The target is a ricin B lectin domain-containing protein from the fungal family Nectriaceae, and the sequence shown may be just one domain of it.

Target sequence: MIDAQDLNGKTVAFVNFGTNTAIDLSGGHCDPPDGTPCIGWDAVLSENQQWKLVKLRDGPGGLPLFRIQNVKAPGKALDLYNGSSSDNTKITGWSHGSTTNDHQLWYIHPVGEFQNRGNVVMLENYGTNTFVDLYLGGAANGTSVVGWQGSLKALGSHQLWFLKFT

The site combines strand residues, including V111 to F114, R117 and F162, with loops carrying F17 to T19, Q115, N116 and L155 to H158. The binder is an 85-residue minibinder that faces it with helices 3, 4 and 5.

Starting binder: KERILEQIDEIKKYVKENPDDIDTEKLISLLDELQSELKKESIDPDSLNEAEAKLEDFVFSPAFMKGAKHGLKDKLAELFIKLSR

Computed backbone of the complex, before any changes:
Amino acid sequence: MIDAQDLNGKTVAFVNFGTNTAIDLSGGHCDPPDGTPCIGWDAVLSENQQWKLVKLRDGPGGLPLFRIQNVKAPGKALDLYNGSSSDNTKITGWSHGSTTNDHQLWYIHPVGEFQNRGNVVMLENYGTNTFVDLYLGGAANGTSVVGWQGSLKALGSHQLWFLKFT
Amino acid sequence: KERILEQIDEIKKYVKENPDDIDTEKLISLLDELQSELKKESIDPDSLNEAEAKLEDFVFSPAFMKGAKHGLKDKLAELFIKLSR
């Protein structure tokens, strides 16, 4: 299984375990407005489904914290809207700057490795301890990507993502 | 090991009671093969890996992913994650 410390600087796609759809910054624009939704979409691994992993610091327990920056829109990062811990909180692309923003700080937890499919991760928000979740496990293009309660001990398929190096 | 065997039994029971739109007989056959390899006194790593790979290929096929419901996908995720550790 991979070590999260080795992920800094890597470019990846996140493909949902249960649906085989990827985290997609909707619209495919290079400078979308802040608040542009992240959605599940057929995993074609276009640049708007690719994310650069930037380690900002180590968090509690020595676990690395990442800003997850969109490759098509490099000025936008995976952002938990208003830093809310509520279930079904939207995840969007949002401008990132020189200061850290807890809405945009993520643990990447390796939880498994498959022989033919590679590493599986869960993505946990530093500020809220909620997880990146594909709404109701929906496979349809445009399904919301949201923050939702979870646990590393209760592995729900909505919250499991294959980590695909691009 | 004992927990993995218990999880396989749980999945087999679950799919018999809750048939999704999948090839249930094929799933049970693949789980039986995996279970048989795990119960051997001397586990053959190559045969075990082959049984796991066959199950992976089936579970991640388009037909299975289309037909399987959320509950079955969760149980299989737990099994695969434990097998990977």
């Amino acid at each position: 299984m991979i070590d999260a410390q080795d992920l800094n600087g890597k470019t990846v796609a996140f493909v949902n375990f249960g649906t085989n759809t990827a985290i997609d910054l909707s619209g495919g624009h290079c400078d979308p407005p802040d608040g542009t939704p992240c959605i599940g979409w057929d995993a074609v691994l276009s640049e708007n489904q690719q994310w650069k992993l930037v380690k900002l610091r180590d968090g509690p327990g020595g676990l690395p914290l990442f800003r997850i920056q969109n490759v098509k829109a490099p000025g936008k990062a995976l952002d938990l809207y208003n830093g809310s811990s509520s279930d079904n909180t939207k995840i969007t692309g949002w401008s990132h700057g020189s200061t850290t923003n807890d809405h945009q700080l993520w643990y990447i937890h390796p939880v498994g490795e498959f022989q033919n499919r590679g590493n599986v991760v869960m993505l946990e928000n530093y500020g809220t301890n909620t997880f990146v979740d594909l709404y109701l496990g929906g496979a349809a293009n445009g399904t919301s990507v949201v923050g939702w309660q979870g646990s590393l001990k209760a592995l729900g398929s909505h919250q499991l993502w294959f980590l695909k190096f691009t | 090991k004992e927990r993995i065997l218990e999880q396989i039994d749980e999945i087999k029971k679950y799919v018999k009671e809750n048939p999704d739109d999948i090839d249930t007989e094929k799933l049970i056959s693949l789980l039986d093969e995996l279970q048989s390899e795990l119960k051997k006194e001397s586990i053959d790593p190559d045969s075990l890996n082959e049984a796991e790979a066959k199950l992976e290929d089936f579970v991640f096929s388009p037909a299975f992913m289309k037909g399987a419901k959320h509950g079955l996908k969760d149980k299989l995720a737990e099994l695969f994650i434990k097998l990977s550790r």

All structures and binding effects here are computed predictions, and experiments might show something different.

## Leucine at 60

Problem: Binder F60, on helix 3, rests against the target's F17, F114, R117 and F162. Does F to L at position 60 gain affinity?

Solution: No, predicted affinity is about unchanged. Leucine reaches the same residues, though binder I81 loses contact with target F114. A smaller hydrophobic side chain seems adequate in this setting.

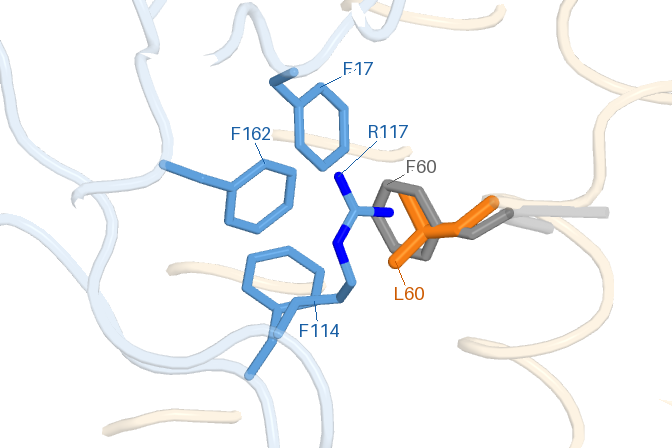
F to L at position 60 beside target F17, F114, R117 and F162, with the old side chain gray, the new one orange and target residues blue. In every panel, a dashed line is a polar contact in that particular model; the description keeps to bonds found in a majority of the models.

## Serine at 56

Problem: Binder E56, on helix 3, lies against target F114 and hydrogen-bonds to the Q115 backbone. With E to S at position 56, is binding tighter, looser or the same?

Solution: About the same, as modelled. Serine only grazes target N116 and R117, and binder H70 loses its hydrogen bond to target H158. The glutamate's contacts appear dispensable here.

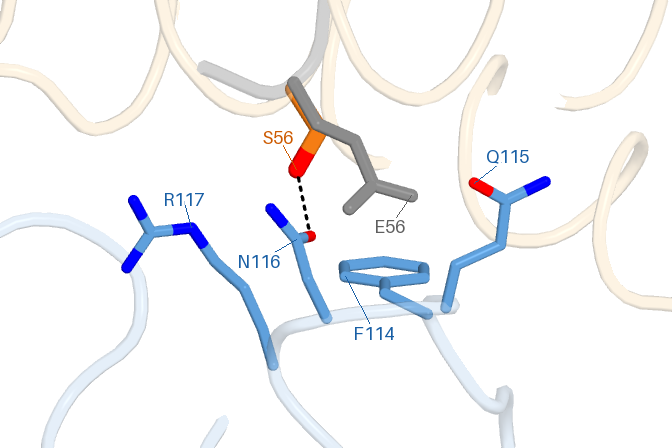
E to S at position 56, with target F114 to R117.

## Arginine at 49

Problem: Binder N49, on helix 3, touches target Q115 and forms a backbone hydrogen bond with it. Would you expect N to R at position 49 to help engagement?

Solution: No, predicted engagement seems unaffected. Arginine keeps both interactions, and its extra length and charge find no new partner.

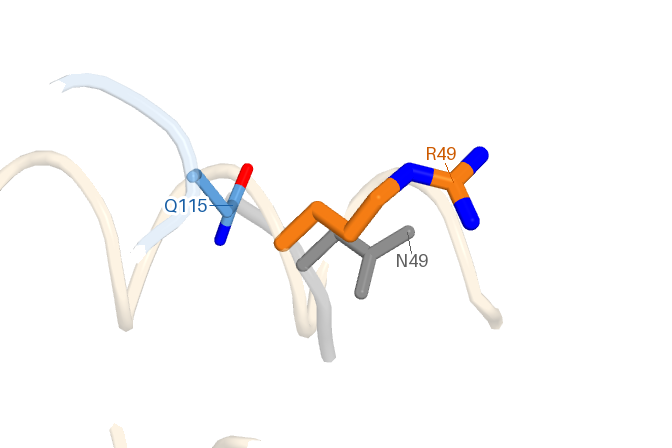
N to R at position 49, with target Q115.

## Threonine at 49

Problem: N to T at position 49 replaces the same asparagine beside target Q115. How should this mutant rank against the best design so far?

Solution: Level with it in predicted binding. Threonine still touches Q115 but lacks the backbone hydrogen bond, which suggests that bond contributes little.

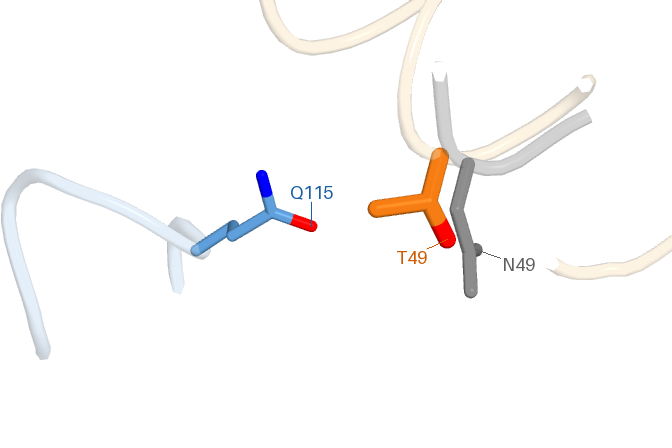
N to T at position 49, with target Q115.

## Asparagine at 74

Problem: Binder D74, on helix 5, hydrogen-bonds to the side chain and backbone of target S157. Does D to N at position 74 raise affinity?

Solution: No, computed affinity holds steady. Asparagine keeps these bonds, so polar shape probably matters more than negative charge.

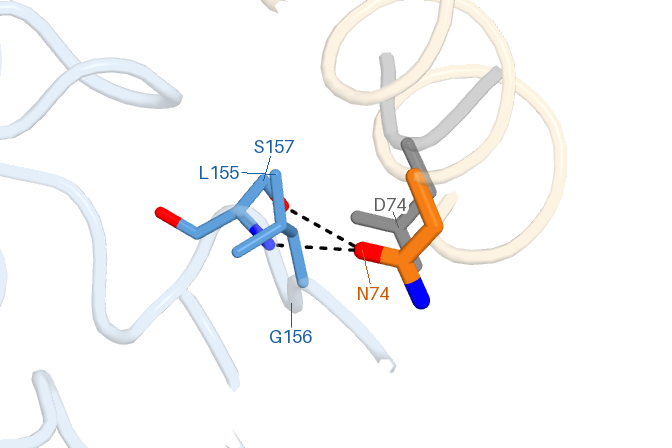
D to N at position 74, with target L155, G156 and S157.

## Threonine at 52

Problem: Binder E52, on helix 3, hydrogen-bonds to target Q115. What is the verdict on E to T at position 52: tighter, looser or the same?

Solution: Much the same, by prediction. The shorter threonine hardly reaches Q115, and binder H70 loses contact with target H158. Neither interaction seems essential.

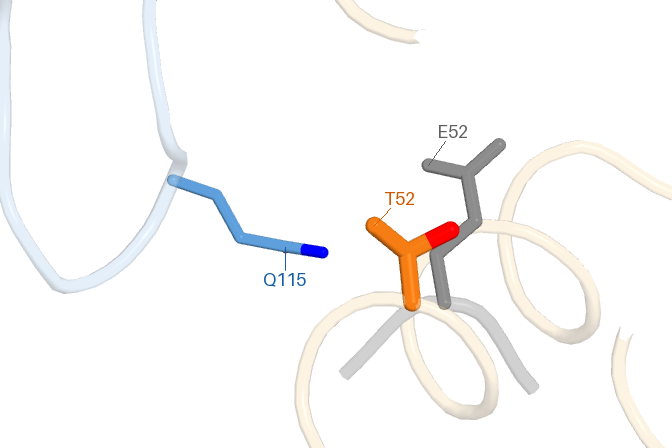
E to T at position 52, with target Q115.

## Valine at 78

Problem: Binder E78, on helix 5, has no consistent contact with the target. Should E to V at position 78 help engagement?

Solution: Yes, it is predicted to help, and this mutant becomes the best design so far. Valine brushes target L155, while binder I81 loses contact with target F114. An uncharged side chain may be a better neighbour for leucine, but so faint a contact does not fully explain the gain.

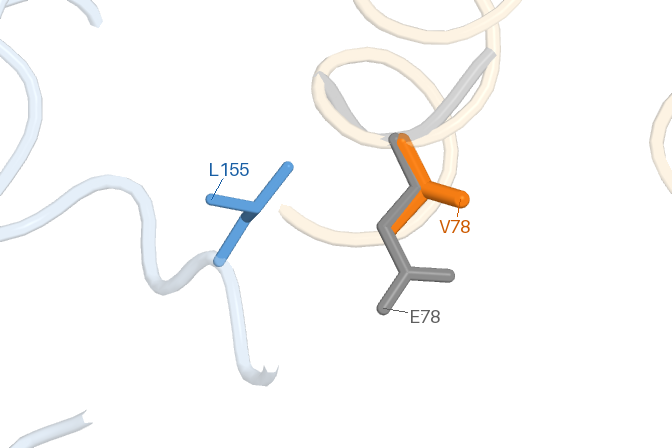
E to V at position 78, with target L155.

## Tyrosine at 81

Problem: Binder I81, on helix 5, now sits against target V111 and L155. Where does I to Y at position 81 rank against the best design so far?

Solution: Far below it in predicted binding. The mutant has no reliably modelled placement on the target, so its contacts are unknown. Tyrosine may be too bulky, or its hydroxyl too polar, for this hydrophobic spot.

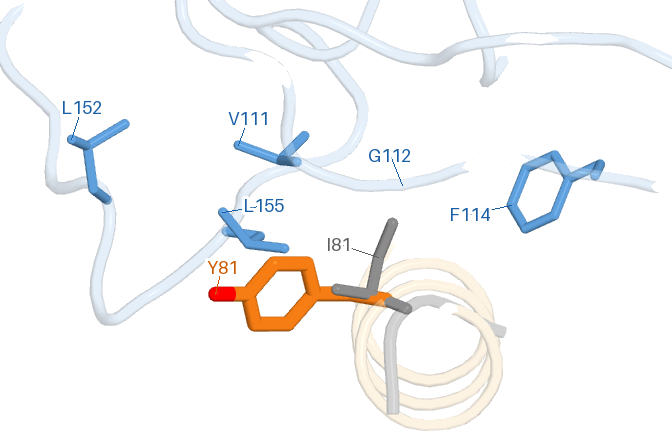
I to Y at position 81, with target V111, G112, F114, L152 and L155.

## Serine at 70

Problem: Binder H70, on helix 5, touches target H158 and hydrogen-bonds to it. Is H to S at position 70 a gain-of-affinity mutation?

Solution: Yes, predicted affinity improves, and S70 joins V78 in the best design so far. Serine preserves both interactions with H158. Binder M65 gains contact with target N20, while binder S84 loses contact with target G112. Making the same bond with less bulk may let the binder settle more comfortably.

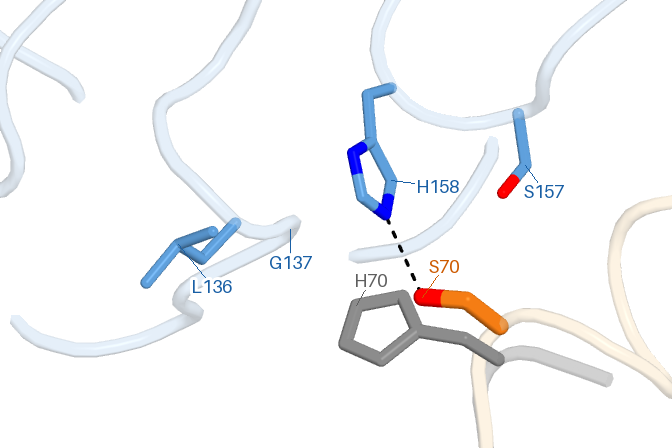
H to S at position 70, with target L136, G137, S157 and H158.

## Alanine at 56

Problem: E to A at position 56 removes the glutamate that meets target F114 and the Q115 backbone. Is binding tighter, looser or the same?

Solution: Looser, as computed. Alanine makes only glancing contact with target R117. Serine was tolerated, though in the starting design, so this position may need a polar group more than length.

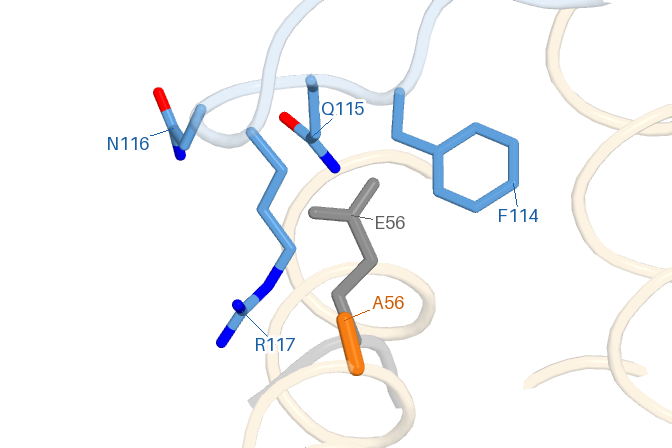
E to A at position 56, with target F114 to R117.

## Tryptophan at 60

Problem: Binder F60 nestles among target F17, F114, R117 and F162. Would F to W at position 60 aid engagement?

Solution: No, it is expected to hinder it. Tryptophan keeps these neighbours and adds a hydrogen bond to the F17 backbone, so the contacts alone do not explain the loss. Its larger ring system may fit less easily.

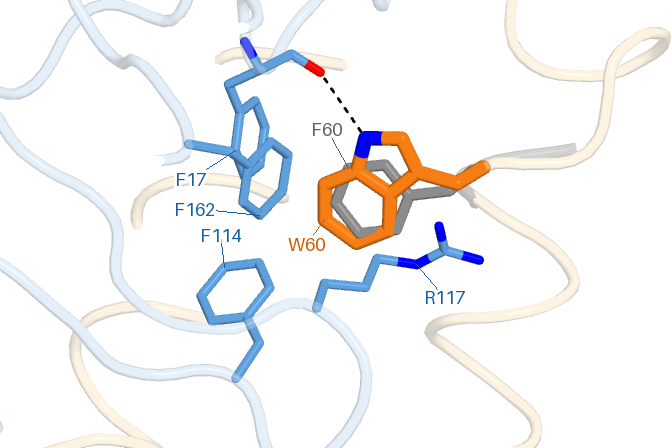
F to W at position 60, with target F17, F114, R117 and F162.

## Glutamate at 77

Problem: Binder A77, on helix 5, lies against target F17. How does A to E at position 77 compare with the best design so far?

Solution: It falls far below in predicted binding, and no dependable bound arrangement emerges. Glutamate probably forces both bulk and charge into a tight, nonpolar space that suits a methyl group.

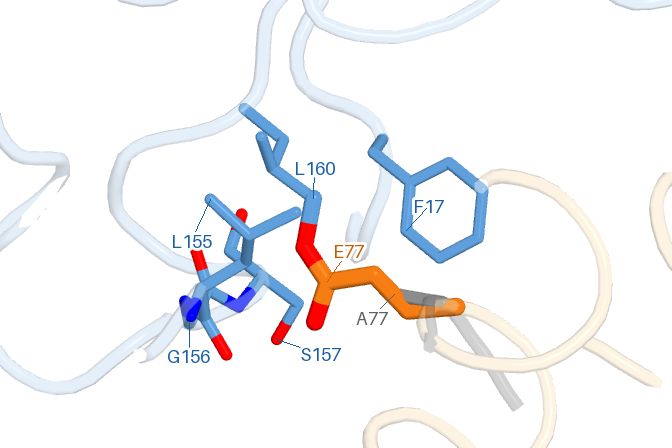
A to E at position 77, with target F17, L155, G156, S157 and L160.

## Phenylalanine at 56

Problem: E to F at position 56 puts a ring where glutamate meets target F114 and the Q115 backbone. Does affinity rise?

Solution: No, predicted affinity drops sharply. The ring touches Q115 but loses the hydrogen bond and the F114 contact. Binder F80, I81 and S84 gain contacts with target F17, F114 and G112 respectively, without making up for it. As with alanine, a nonpolar side chain seems ill suited here, and bulk may compound the problem.

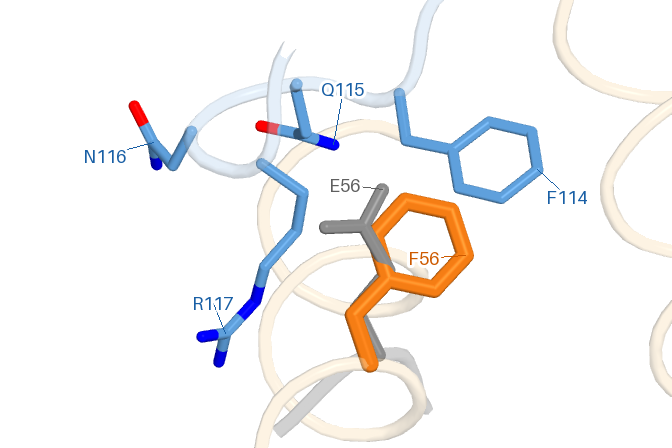
E to F at position 56, with target F114 to R117.

## Aspartate at 52

Problem: E to D at position 52 shortens the binder side chain that hydrogen-bonds to target Q115. Tighter, looser or the same?

Solution: About the same in the prediction. Aspartate keeps the bond, and binder S84 regains contact with target G112. Taken with the threonine result, this suggests a permissive position.

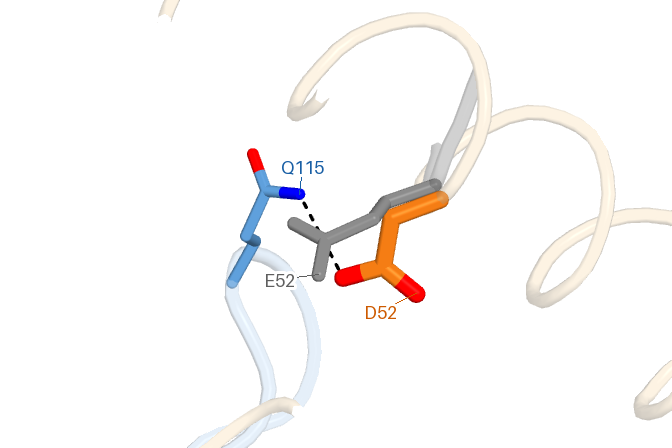
E to D at position 52, with target Q115.

## Tyrosine at 80

Problem: Binder F80, on helix 5, leans on target F114. Would you expect F to Y at position 80 to help?

Solution: No, it should hinder modelled engagement. Tyrosine still meets F114, and binder S84 regains target G112. The added hydroxyl finds no hydrogen-bond partner on the target and may be costly to shield from water.

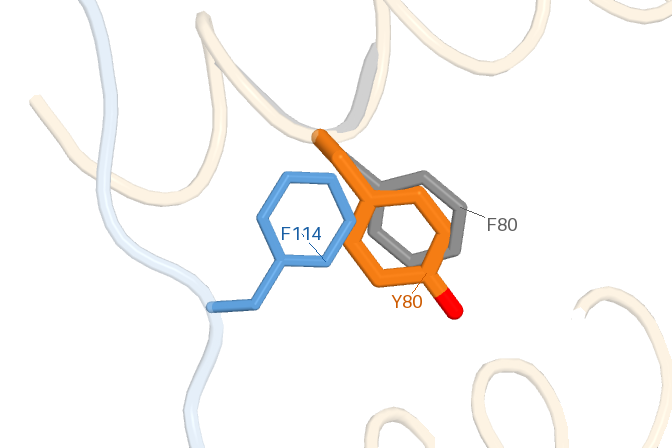
F to Y at position 80, with target F114.

## Leucine at 60 again

Problem: Binder F60 still touches target F17, F114, R117 and F162. With V78 and S70 present, how does F to L at position 60 rank against the best design so far?

Solution: Far below it in predicted binding, although the same mutation was neutral earlier. This time leucine misses F114, which binder I81 has also left. Losing both may leave that ring poorly covered. A mutation tolerated in one background can be costly in another.

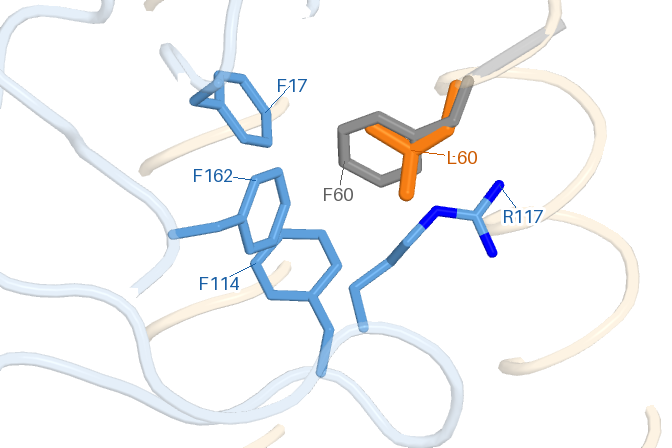
F to L at position 60, with target F17, F114, R117 and F162.

## Aspartate at 56

Problem: E to D at position 56 shortens the acid that meets target F114 and the Q115 backbone. Is this a gain in affinity?

Solution: No, computed affinity is essentially unchanged. Aspartate trades those contacts for packing and a salt bridge with target R117, which plausibly compensate. This fits a preference for polar side chains here.

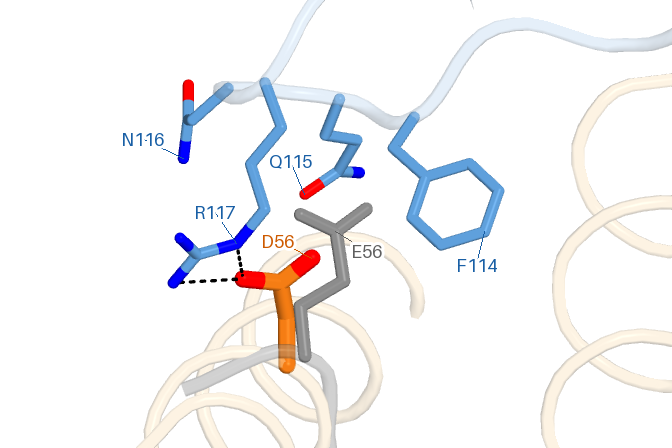
E to D at position 56, with target F114 to R117.

## Leucine at 65

Problem: Binder M65, on helix 4, lies across target G18, T19 and N20. Does M to L at position 65 make binding tighter, looser or the same?

Solution: Tighter, as predicted, and the mutation is kept. Leucine touches only G18, so added contact cannot explain the gain. Its less flexible side chain may cost less to hold in place or may steady the helix.

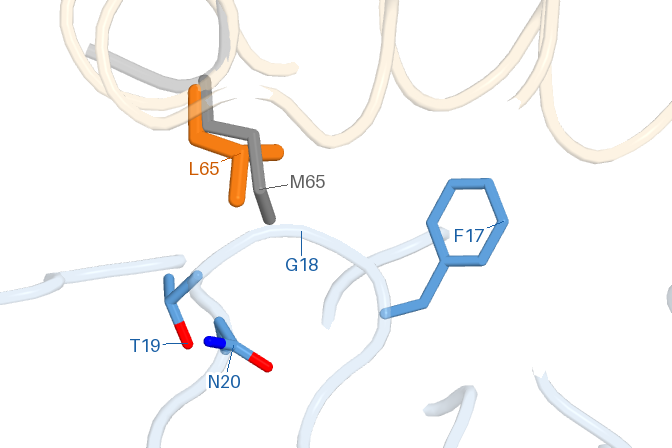
M to L at position 65, with target F17 to N20.

## What this target favors

The best design overall carries E to V at position 78, H to S at position 70 and M to L at position 65. Its predicted binding is far better than that of the starting design, and its interface is modelled with confidence.

Final binder: KERILEQIDEIKKYVKENPDDIDTEKLISLLDELQSELKKESIDPDSLNEAEAKLEDFVFSPAFLKGAKSGLKDKLAVLFIKLSR

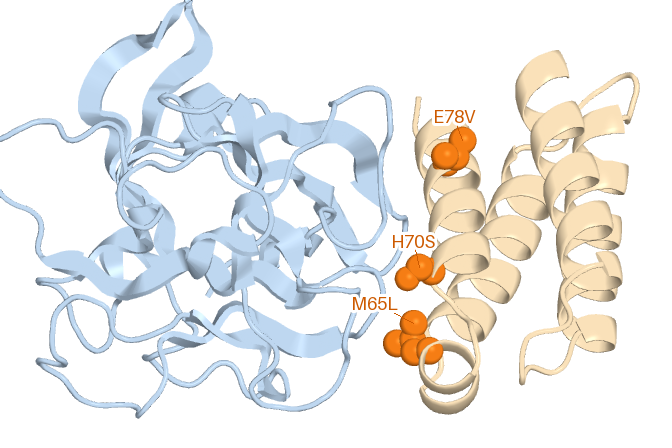
The final complex, with the target pale blue, the binder pale orange and side chains that differ from the start as orange spheres.

The predictions favor a closely fitted hydrophobic centre. Binder F60 sits among target F17, F114, R117 and F162, with binder F80 on F114, A77 on F17, and I81 on V111, L155 and L160. They favor phenylalanine at 60 and 80, a small nonpolar residue at 77 and an aliphatic one at 81.

Around this centre, they favor binder L65 by target G18, V78 near target L155 and the small, polar S70 bonded to target H158. Position 56 does best with a polar residue such as glutamate or aspartate, and aspartate or asparagine at 74 can bond to target S157. Positions 49 and 52, beside target Q115, tolerate every replacement tried. Binder K73 and S84 also touch the target but are untested.

The predictions argue against glutamate at 77, tyrosine at 80 or 81, alanine or phenylalanine at 56, and tryptophan at 60. Leucine at 60 is also best avoided once V78 and S70 are in place.